Engineer: The target is a tropomodulin-2-like protein from Anneissia japonica, possibly just one domain of it: MEPENNLDVDKALKQVQENDPELTSLNMNNIKNIPIPTLISLSEALHKNTHLKTLSMASTDLTDRIAKALGEAIEANTALTCLNLESNFITGTGIQAIMKALLNNETLSELRIANQ

The starting binder is a nanobody of 118 residues: QVQLVETGGGLVQAGGSLRLSCATSGFDISIWYAGWYRQAPGKERELVASILRDGSTNYADSVKGRFTISRDNAKNTISLEMNSLKPDDTAVYYCNIWGERGGLYRNWGQGTQVTVSS

Here is the predicted structure of the unmutated complex.
């Protein structure tokens, strides 16, 4: 049985968008059925966020569309050090987008993306 | 620390072929992703080909159909077979390996020069 995750996703999105200095780690693991627009907005908010160090989105049914958006964010973001995307539905296309973005990122030190 | 050594480059005429090899060493890193990259003079480094642990591959449009990435886990090597080479393929070629816990992204090797004459 996977642990339940009671995170208020809309509140967390607002915190990332507002660059809340108290939000340094965001665990969204195991949250299903997050609307695509919400995931896109989160990815876009990461472009300018300077405080979030860890983002975990394991088992959140992510696909290549979100992986591409995250790659674009990673290219711009200089705060995030750990990104967990394990156990999603990301194919080689999404992986390539992320790895291409990492050419321009020097701060991400851990990427978990197994079990797709 | 994982070490990467690229070999197999050289001077070749347009239409020719080369096979690049990347020898990897590092006892505590499992390969999740391996990629071949290239950088021409005055240009940014670009991803050319990638291969995942499950064997799936992806290629830049500029090389699709001409280049083949492969992996030999027993020899701990990643290869890039390059056919129908063009002058625009002239670059220093690098490999990189990204493990599940993070990668060798910052630990580029010396690369291997590929020069394609017209």
């Amino acid at each position: 049985m996977e642990p339940e995750n009671n995170l208020d996703v809309d509140k967390a999105l607002k915190q990332v968008q507002e660059n809340d200095p108290e939000l340094t780690s965001l665990n969204m693991n195991n949250i299903k059925n997050i609307p695509i627009p919400t995931l896109i907005s989160l990815s876009e908010a990461l472009h300018k966020n300077t405080h979030l160090k860890t983002l975990s989105m394991a088992s959140t049914d992510l696909t290549d569309r979100i992986a591409k958006a995250l790659g674009e964010a990673i290219e711009a973001n200089t705060a995030l050090t750990c990104l967990n995307l394990e156990s999603n539905f990301i194919t080689g296309t999404g992986i390539q987008a992320i790895m291409k973005a990492l050419l321009n990122n020097e701060t991400l030190s851990e990427l978990r993306i197994a079990n797709q | 620390q994982v070490q990467l050594v690229e070999t197999g480059g050289g001077l070749v005429q347009a239409g020719g072929s080369l096979r690049l090899s990347c020898a990897t060493s590092g006892f505590d890193i499992s390969i999740w992703y391996a990629g071949w990259y290239r950088q021409a003079p005055g240009k940014e480094r670009e991803l050319v080909a990638s291969i995942l642990r499950d064997g799936s591959t992806n290629y830049a449009d500029s090389v699709k159909g001409r280049f083949t990435i492969s992996r030999d886990n027993a020899k701990n090597t990643i290869s890039l077979e390059m056919n129908s080479l063009k002058p625009d393929d002239t670059a220093v070629y690098y490999c990189n390996i990204w493990g599940e816990r993070g990668g060798l992204y910052r630990n580029w090797g010396q690369g291997t020069q590929v020069t394609v004459s017209s």

How does it sit?

Analyst: The structures and the changes in binding discussed here are all computational predictions, unconfirmed by measurement. Numbering runs sequentially along each chain, without an antibody scheme.

The nanobody lies along a target helix and the neighboring strand. On the helix, binder Y33 and L52 meet target I95, and Y33 also reaches M99. Binder N58 hydrogen-bonds to the backbone of target G92 and rests against Q96, as does framework L47. Framework Y37 and W108 cover target L103. In CDR3, W98 spans target M99, L102 and L111, while Y105 touches L102. Past the strand, binder W32 meets target I113 and A114, and binder E100 also meets A114.

Engineer: The first step is G102P, in CDR3. What happens?

Analyst: Predicted binding is essentially unchanged. The glycine skims target S109, E110 and L111, whereas the proline only grazes E110, and binder W32 picks up target M99. Proline restricts the backbone, but with no evident benefit here. The starting design remains the incumbent, the best so far.

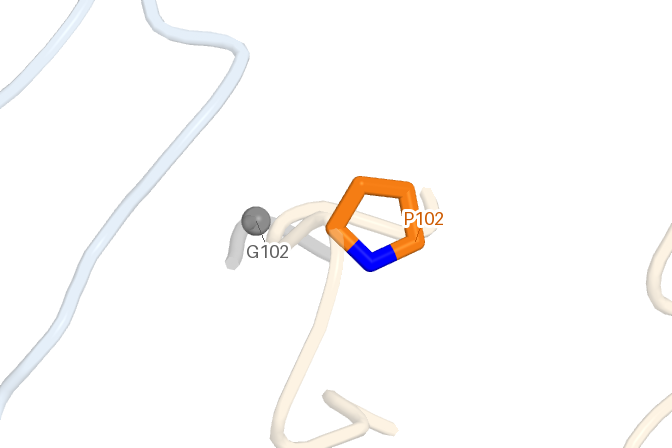
G102P is shown with no target residue near enough to draw; close-ups color the old side chain gray, the new one orange and target residues blue. In every panel, a dashed line is a polar contact in that particular model; the text goes by what most predictions agree on, which may be fewer bonds.

Engineer: What about Y59F/L104I?

Analyst: The pair is predicted to improve binding, and both edits enter the incumbent. Position 59 in CDR2 only brushes target Q96, with or without its hydroxyl. In CDR3, L104 has no stable contact, but I104 nestles against target L102, L108, S109, E110 and L111, with a backbone-to-backbone hydrogen bond to S109. Isoleucine's branched side chain favors an extended backbone, which may suit the edge of the target strand, though this step cannot separate the two edits.

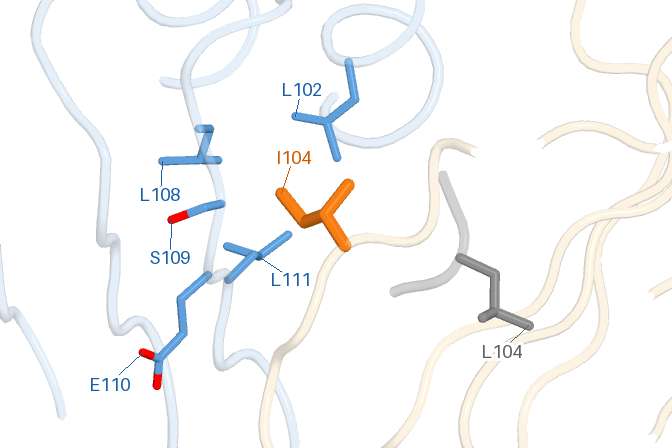
L104I is shown with target L102, L108, S109, E110 and L111.

Engineer: How does W32H fare in CDR1?

Analyst: It leaves predicted binding about the same and is not kept. The tryptophan lies against target I95, I113 and A114, while the smaller histidine makes no lasting contact. Binder Y33 gains target I113, which may compensate.

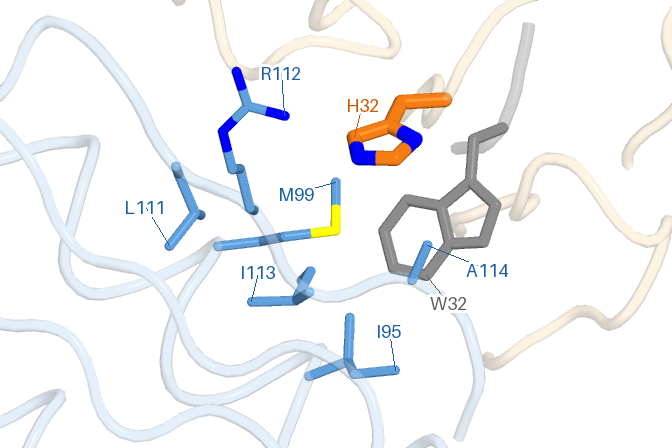
W32H is shown with target I95, M99, L111, R112, I113 and A114.

Engineer: And R106E, in CDR3?

Analyst: That is predicted to impair binding severely, so the arginine stays. It hydrogen-bonds to the backbones of target N105 and L108, bonds further with N105, and lies against target E106. With glutamate, the complex cannot be modelled reliably. Glutamate cannot donate those bonds and would bring negative charge to an acidic neighbor, both likely liabilities.

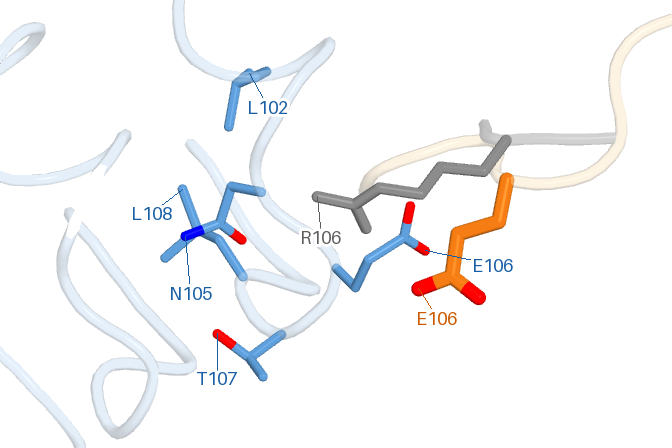
R106E is shown with target L102 and the loop from N105 to L108.

Engineer: What does E100Y/R106N do?

Analyst: Together they are predicted to impair binding greatly, and neither is kept. The edits replace binder E100, which touches target A114, and the arginine that grips the N105 to L108 loop. No dependable placement emerges. Asparagine can donate hydrogen bonds but may be too short here, and the tyrosine's share is unknown.

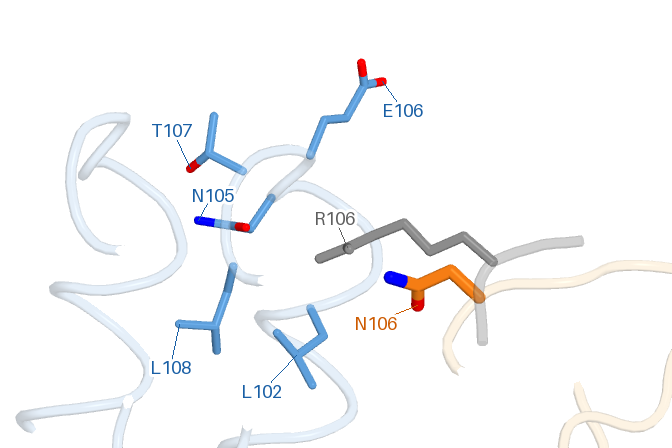
R106N is shown on the earlier design's pose, with target L102 and N105 to L108.

Engineer: Next is Y33R/N58E/G103R.

Analyst: This combination is also predicted to impair binding heavily and is dropped. In the incumbent, Y33 covers target I95 and M99, N58 leans on Q96, and G103 skims S109. The variant's position on the target is uncertain. All three sites acquire a charge, so any of them could be responsible.

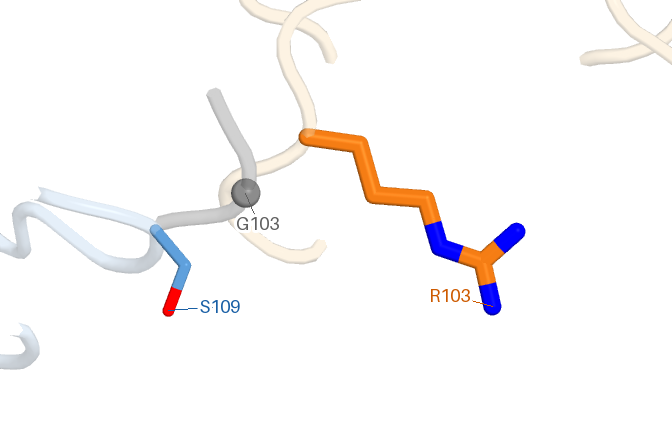
G103R is shown on the earlier design's pose, with target S109.

Engineer: What about Y33R alone?

Analyst: It is predicted to impair binding sharply by itself, so the tyrosine stays. Again there is no trustworthy model of the complex. Target I95 and M99 are hydrophobic and probably suit a tyrosine ring better than a charged group. This edit could account for the previous loss, though that does not clear the other two.

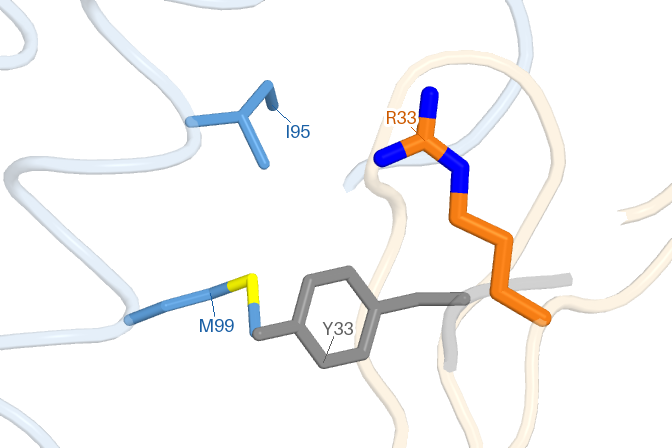
Y33R is shown with target I95 and M99.

Engineer: What follows from N58G, in CDR2?

Analyst: Binding is predicted to hold about level, and the incumbent stands. The asparagine rests on target Q96, while glycine only brushes G92 and Q96. Binder S50 gains a hydrogen bond to Q96, but binder Y33 loses target I95, so the changes may cancel.

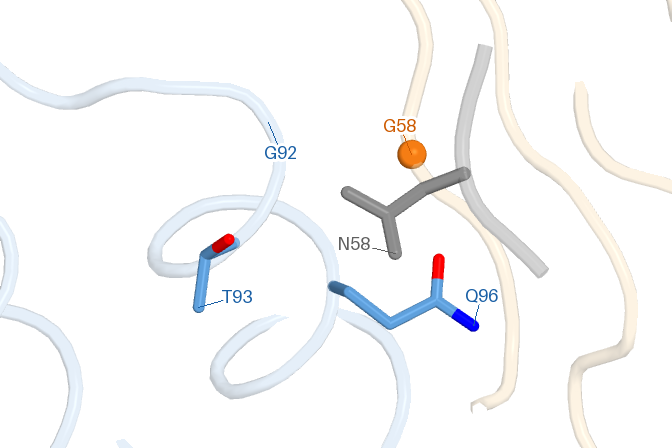
N58G is shown with target G92, T93 and Q96.

Engineer: How about R101E/I104L?

Analyst: These are predicted to impair binding and are set aside. Binder R101 sits lightly against target E110 and R112, and I104 is tucked beside the strand. The variant cannot be placed with confidence. Leucine made no stable contact at 104 earlier, so restoring it is a plausible cause, but the charge reversal near target E110 could matter too.

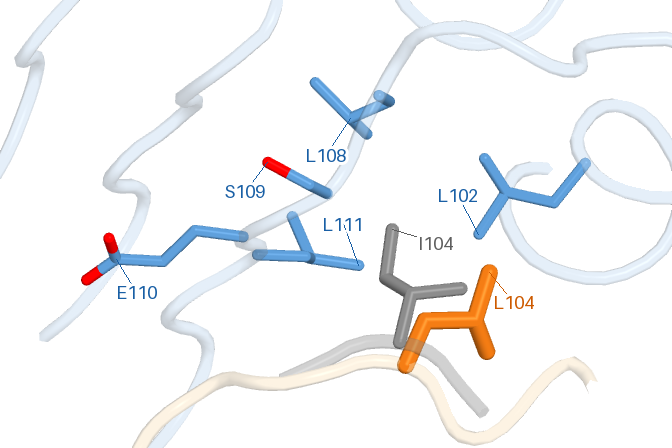
I104L is shown with target L102 and L108 to L111.

Engineer: And R106K?

Analyst: Lysine is predicted to impair binding, though less than glutamate, and arginine is retained. No reliable bound structure appears, even with the positive charge preserved. Arginine's broad, flat guanidinium can bridge several hydrogen-bond acceptors, so its reach and shape probably matter at target N105 and L108 as well as its charge.

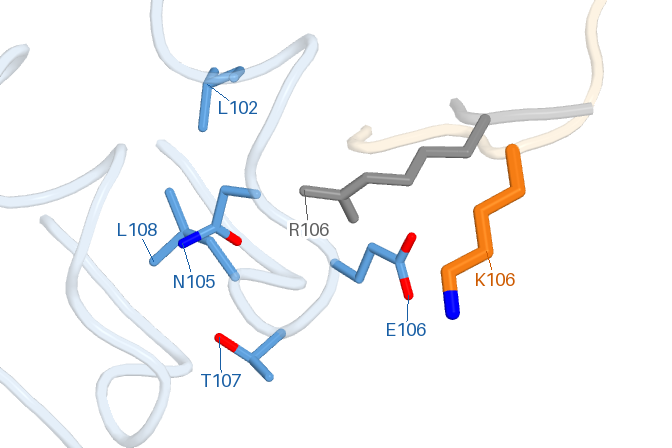
R106K is shown with target L102 and N105 to L108.

Engineer: What happens with I104E/R106K?

Analyst: The prediction is impaired binding, with an uncertain placement, so the incumbent holds. Glutamate replaces a hydrophobic side chain lying among target L102, L108 and L111, which looks unfavorable. However, R106K already carries a predicted cost alone, so this step says little about I104E.

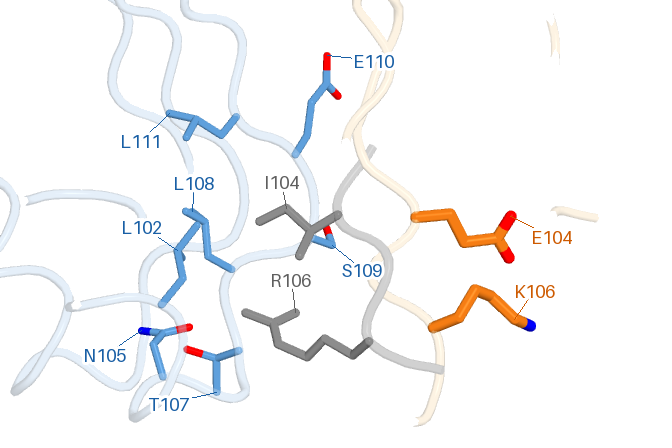
I104E/R106K is shown on the earlier design's pose, with target L102, N105 and T107 to L111.

Engineer: Now S56T/G102P/G103V.

Analyst: The trio is predicted to improve binding and is carried forward. In CDR2, T56 grazes target I95, where serine had no stable partner. P102 keeps the backbone hydrogen bond that the incumbent's glycine makes with target L111 and adds contact with R112. V103 lightly touches target S109 and E110, where glycine reached only S109. Meanwhile, binder W32 loses target I113 and Y33 loses I95. Replacing the glycines may steady CDR3 along the strand, but no edit earns individual credit, and G102P alone was neutral in the starting design.

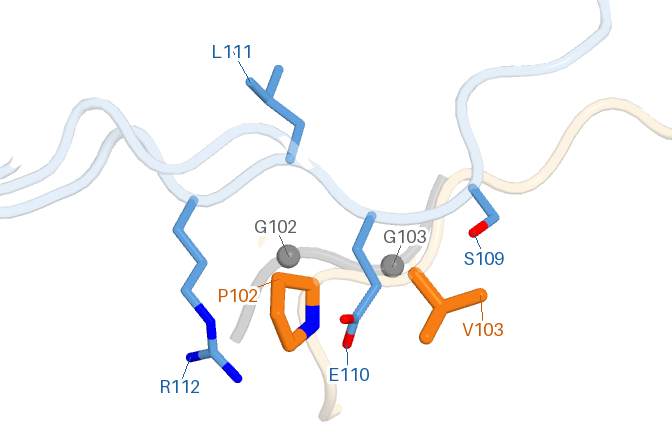
G102P/G103V is shown with target S109, E110, L111 and R112.

Engineer: What does L52K do in CDR2?

Analyst: It is predicted to impair binding drastically, so leucine stays. Leucine sits against target I95, and with lysine no convincing arrangement is found. The likely difficulty is burying a charge against a hydrophobic part of the helix.

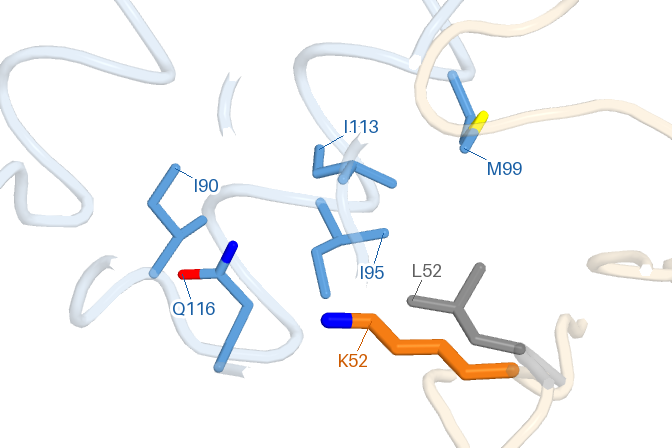
L52K is shown on the earlier design's pose, with target I90, I95, M99, I113 and Q116.

Engineer: What about N58G on this incumbent?

Analyst: Here it is predicted to improve binding greatly, and it is adopted. The asparagine contacts target G92 and Q96, hydrogen-bonding to Q96 and the G92 backbone, while glycine just skims them. In exchange, binder S50 hydrogen-bonds to Q96, L47 reaches target M99, and W32 reaches target E86. Removing the side chain may let the nanobody settle better against the helix. The S50 bond also appeared when this edit was neutral, so the benefit seems to depend on the surrounding sequence.

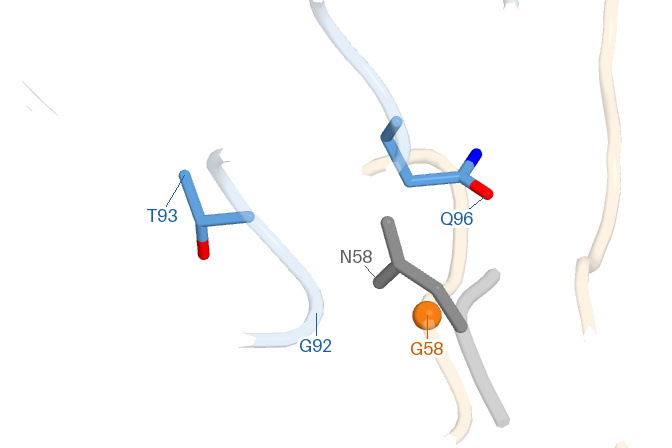
N58G is shown with target G92, T93 and Q96.

Engineer: How does Y33F fare?

Analyst: A large impairment of binding is predicted, and tyrosine is kept. Either ring contacts target M99. Binder F59 gains a backbone hydrogen bond with target Q96, while W32 loses target E86. These shifts do not explain so large an effect. The hydroxyl seems to matter, although no target partner for it is evident.

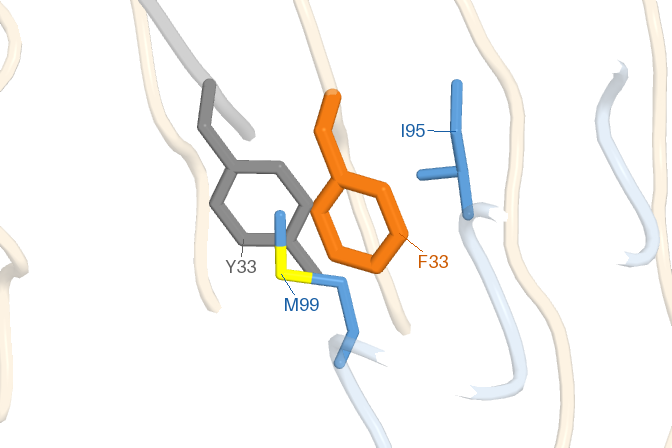
Y33F is shown with target I95 and M99.

Engineer: And V103N/I104H?

Analyst: They are predicted to impair binding strongly and are discarded. Neither new residue holds onto the target. Gone are the valine's light touch on target S109 and E110, the isoleucine's fit against L102, L108, S109 and L111, and its backbone bond to S109. Binder W32 trades target E86 and A114 for L111 and I113, and L52 loses I113. The more polar pair probably cannot hold this stretch of CDR3 in place, though their separate effects are unknown.

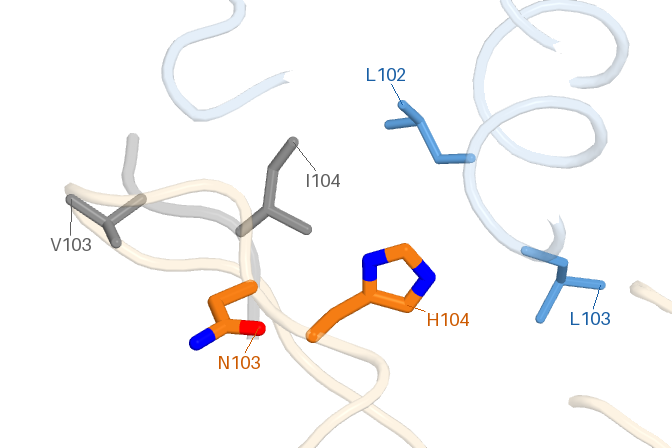
V103N/I104H is shown with target L102 and L103.

Engineer: What comes of T57I, in CDR2?

Analyst: It is predicted to improve binding and joins the incumbent. Threonine and isoleucine both just graze target G92, and binder T56 loses a contact with target I95. The contacts leave this gain unexplained.

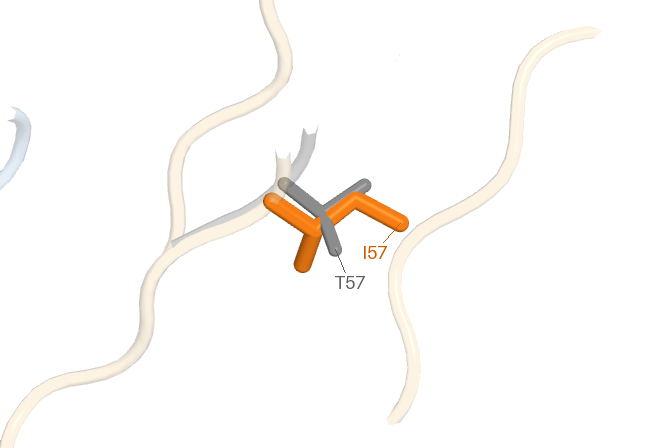
T57I is shown with no target residue near enough to draw.

Engineer: What about G58M/F59R?

Analyst: That pair is predicted to impair binding substantially and is not kept. Methionine presses against target G92 and Q96, which glycine only skims, while arginine brushes Q96 much as phenylalanine does. The nanobody shifts, and binder W32 loses target E86, L47 loses M99, and S50 loses its backbone bond with Q96. This largely reverses the contacts gained with N58G, suggesting crowding at 58, although F59R may contribute.

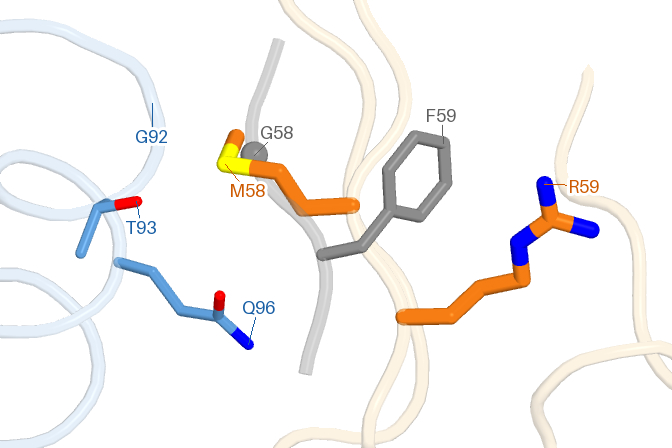
G58M/F59R is shown with target G92, T93 and Q96.

Engineer: And S50A, in CDR2?

Analyst: Alanine is predicted to impair binding severely, so serine remains. Serine hydrogen-bonds with target Q96, including through a backbone bond, whereas alanine has no lasting contact. Binder W32 also loses target E86 and A114, and binder D54 loses target N115. The small hydroxyl appears to help position the wider interface.

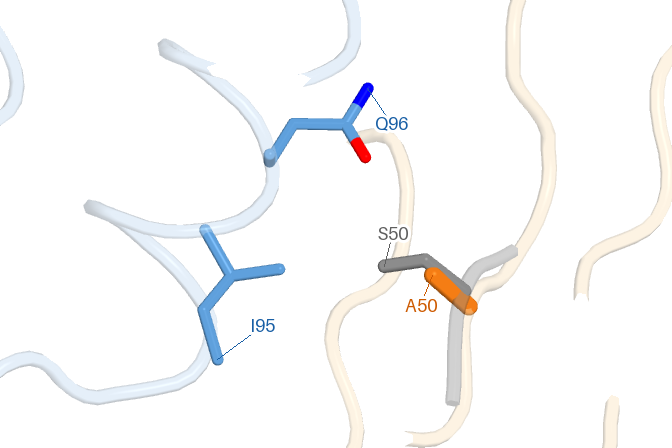
S50A is shown with target I95 and Q96.

Engineer: Which design comes out best overall?

Analyst: The one carrying S56T/T57I/N58G/Y59F/G102P/G103V/L104I. It has a confidently modelled interface and is predicted to improve binding greatly over the start. Its sequence is: QVQLVETGGGLVQAGGSLRLSCATSGFDISIWYAGWYRQAPGKERELVASILRDGTIGFADSVKGRFTISRDNAKNTISLEMNSLKPDDTAVYYCNIWGERPVIYRNWGQGTQVTVSS

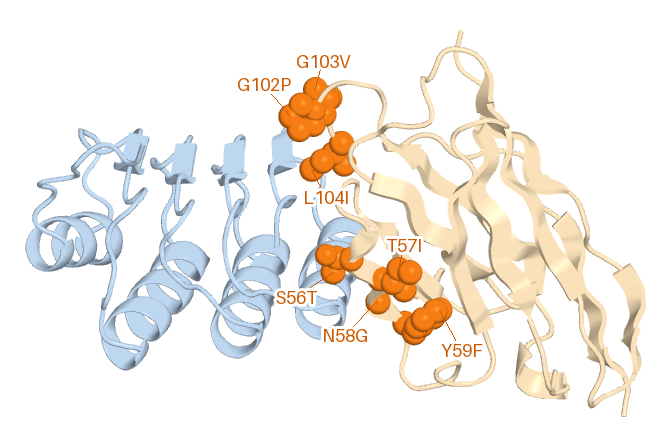
The final complex is shown with the target pale blue, the binder pale orange, and side chains that differ from the start as orange spheres.

Engineer: So what does this target want from a binder?

Analyst: The predictions favor hydrophobic cover along the helix, with precise polar contacts around it. Binder L52 meets target I95 and I113, and Y33 meets M99, where tyrosine is preferred even to phenylalanine. Binder L47, W98, Y37 and W108 complete the cover of target M99, L102 and L103, though no step tests them. Target Q96 favors a serine at binder 50, with glycine at 58 leaving room in the final sequence. Isoleucine is favored at 57 for reasons that remain unclear.

Along the target strand, the favored CDR3 has P102, V103 and I104, with backbone bonds to target L111 and S109 and the isoleucine against target L102, L108 and L111. Each of these arrived with other edits, so they are best treated as a group. The target's N105 to L108 loop favors arginine at binder 106, and lysine is no substitute.

The predictions argue against positive charge at binder 33 or 52, removing the hydroxyl at 33 or 50, and replacing R106. Less certainly, they disfavor bulk at 58 and polar side chains at 103 and 104.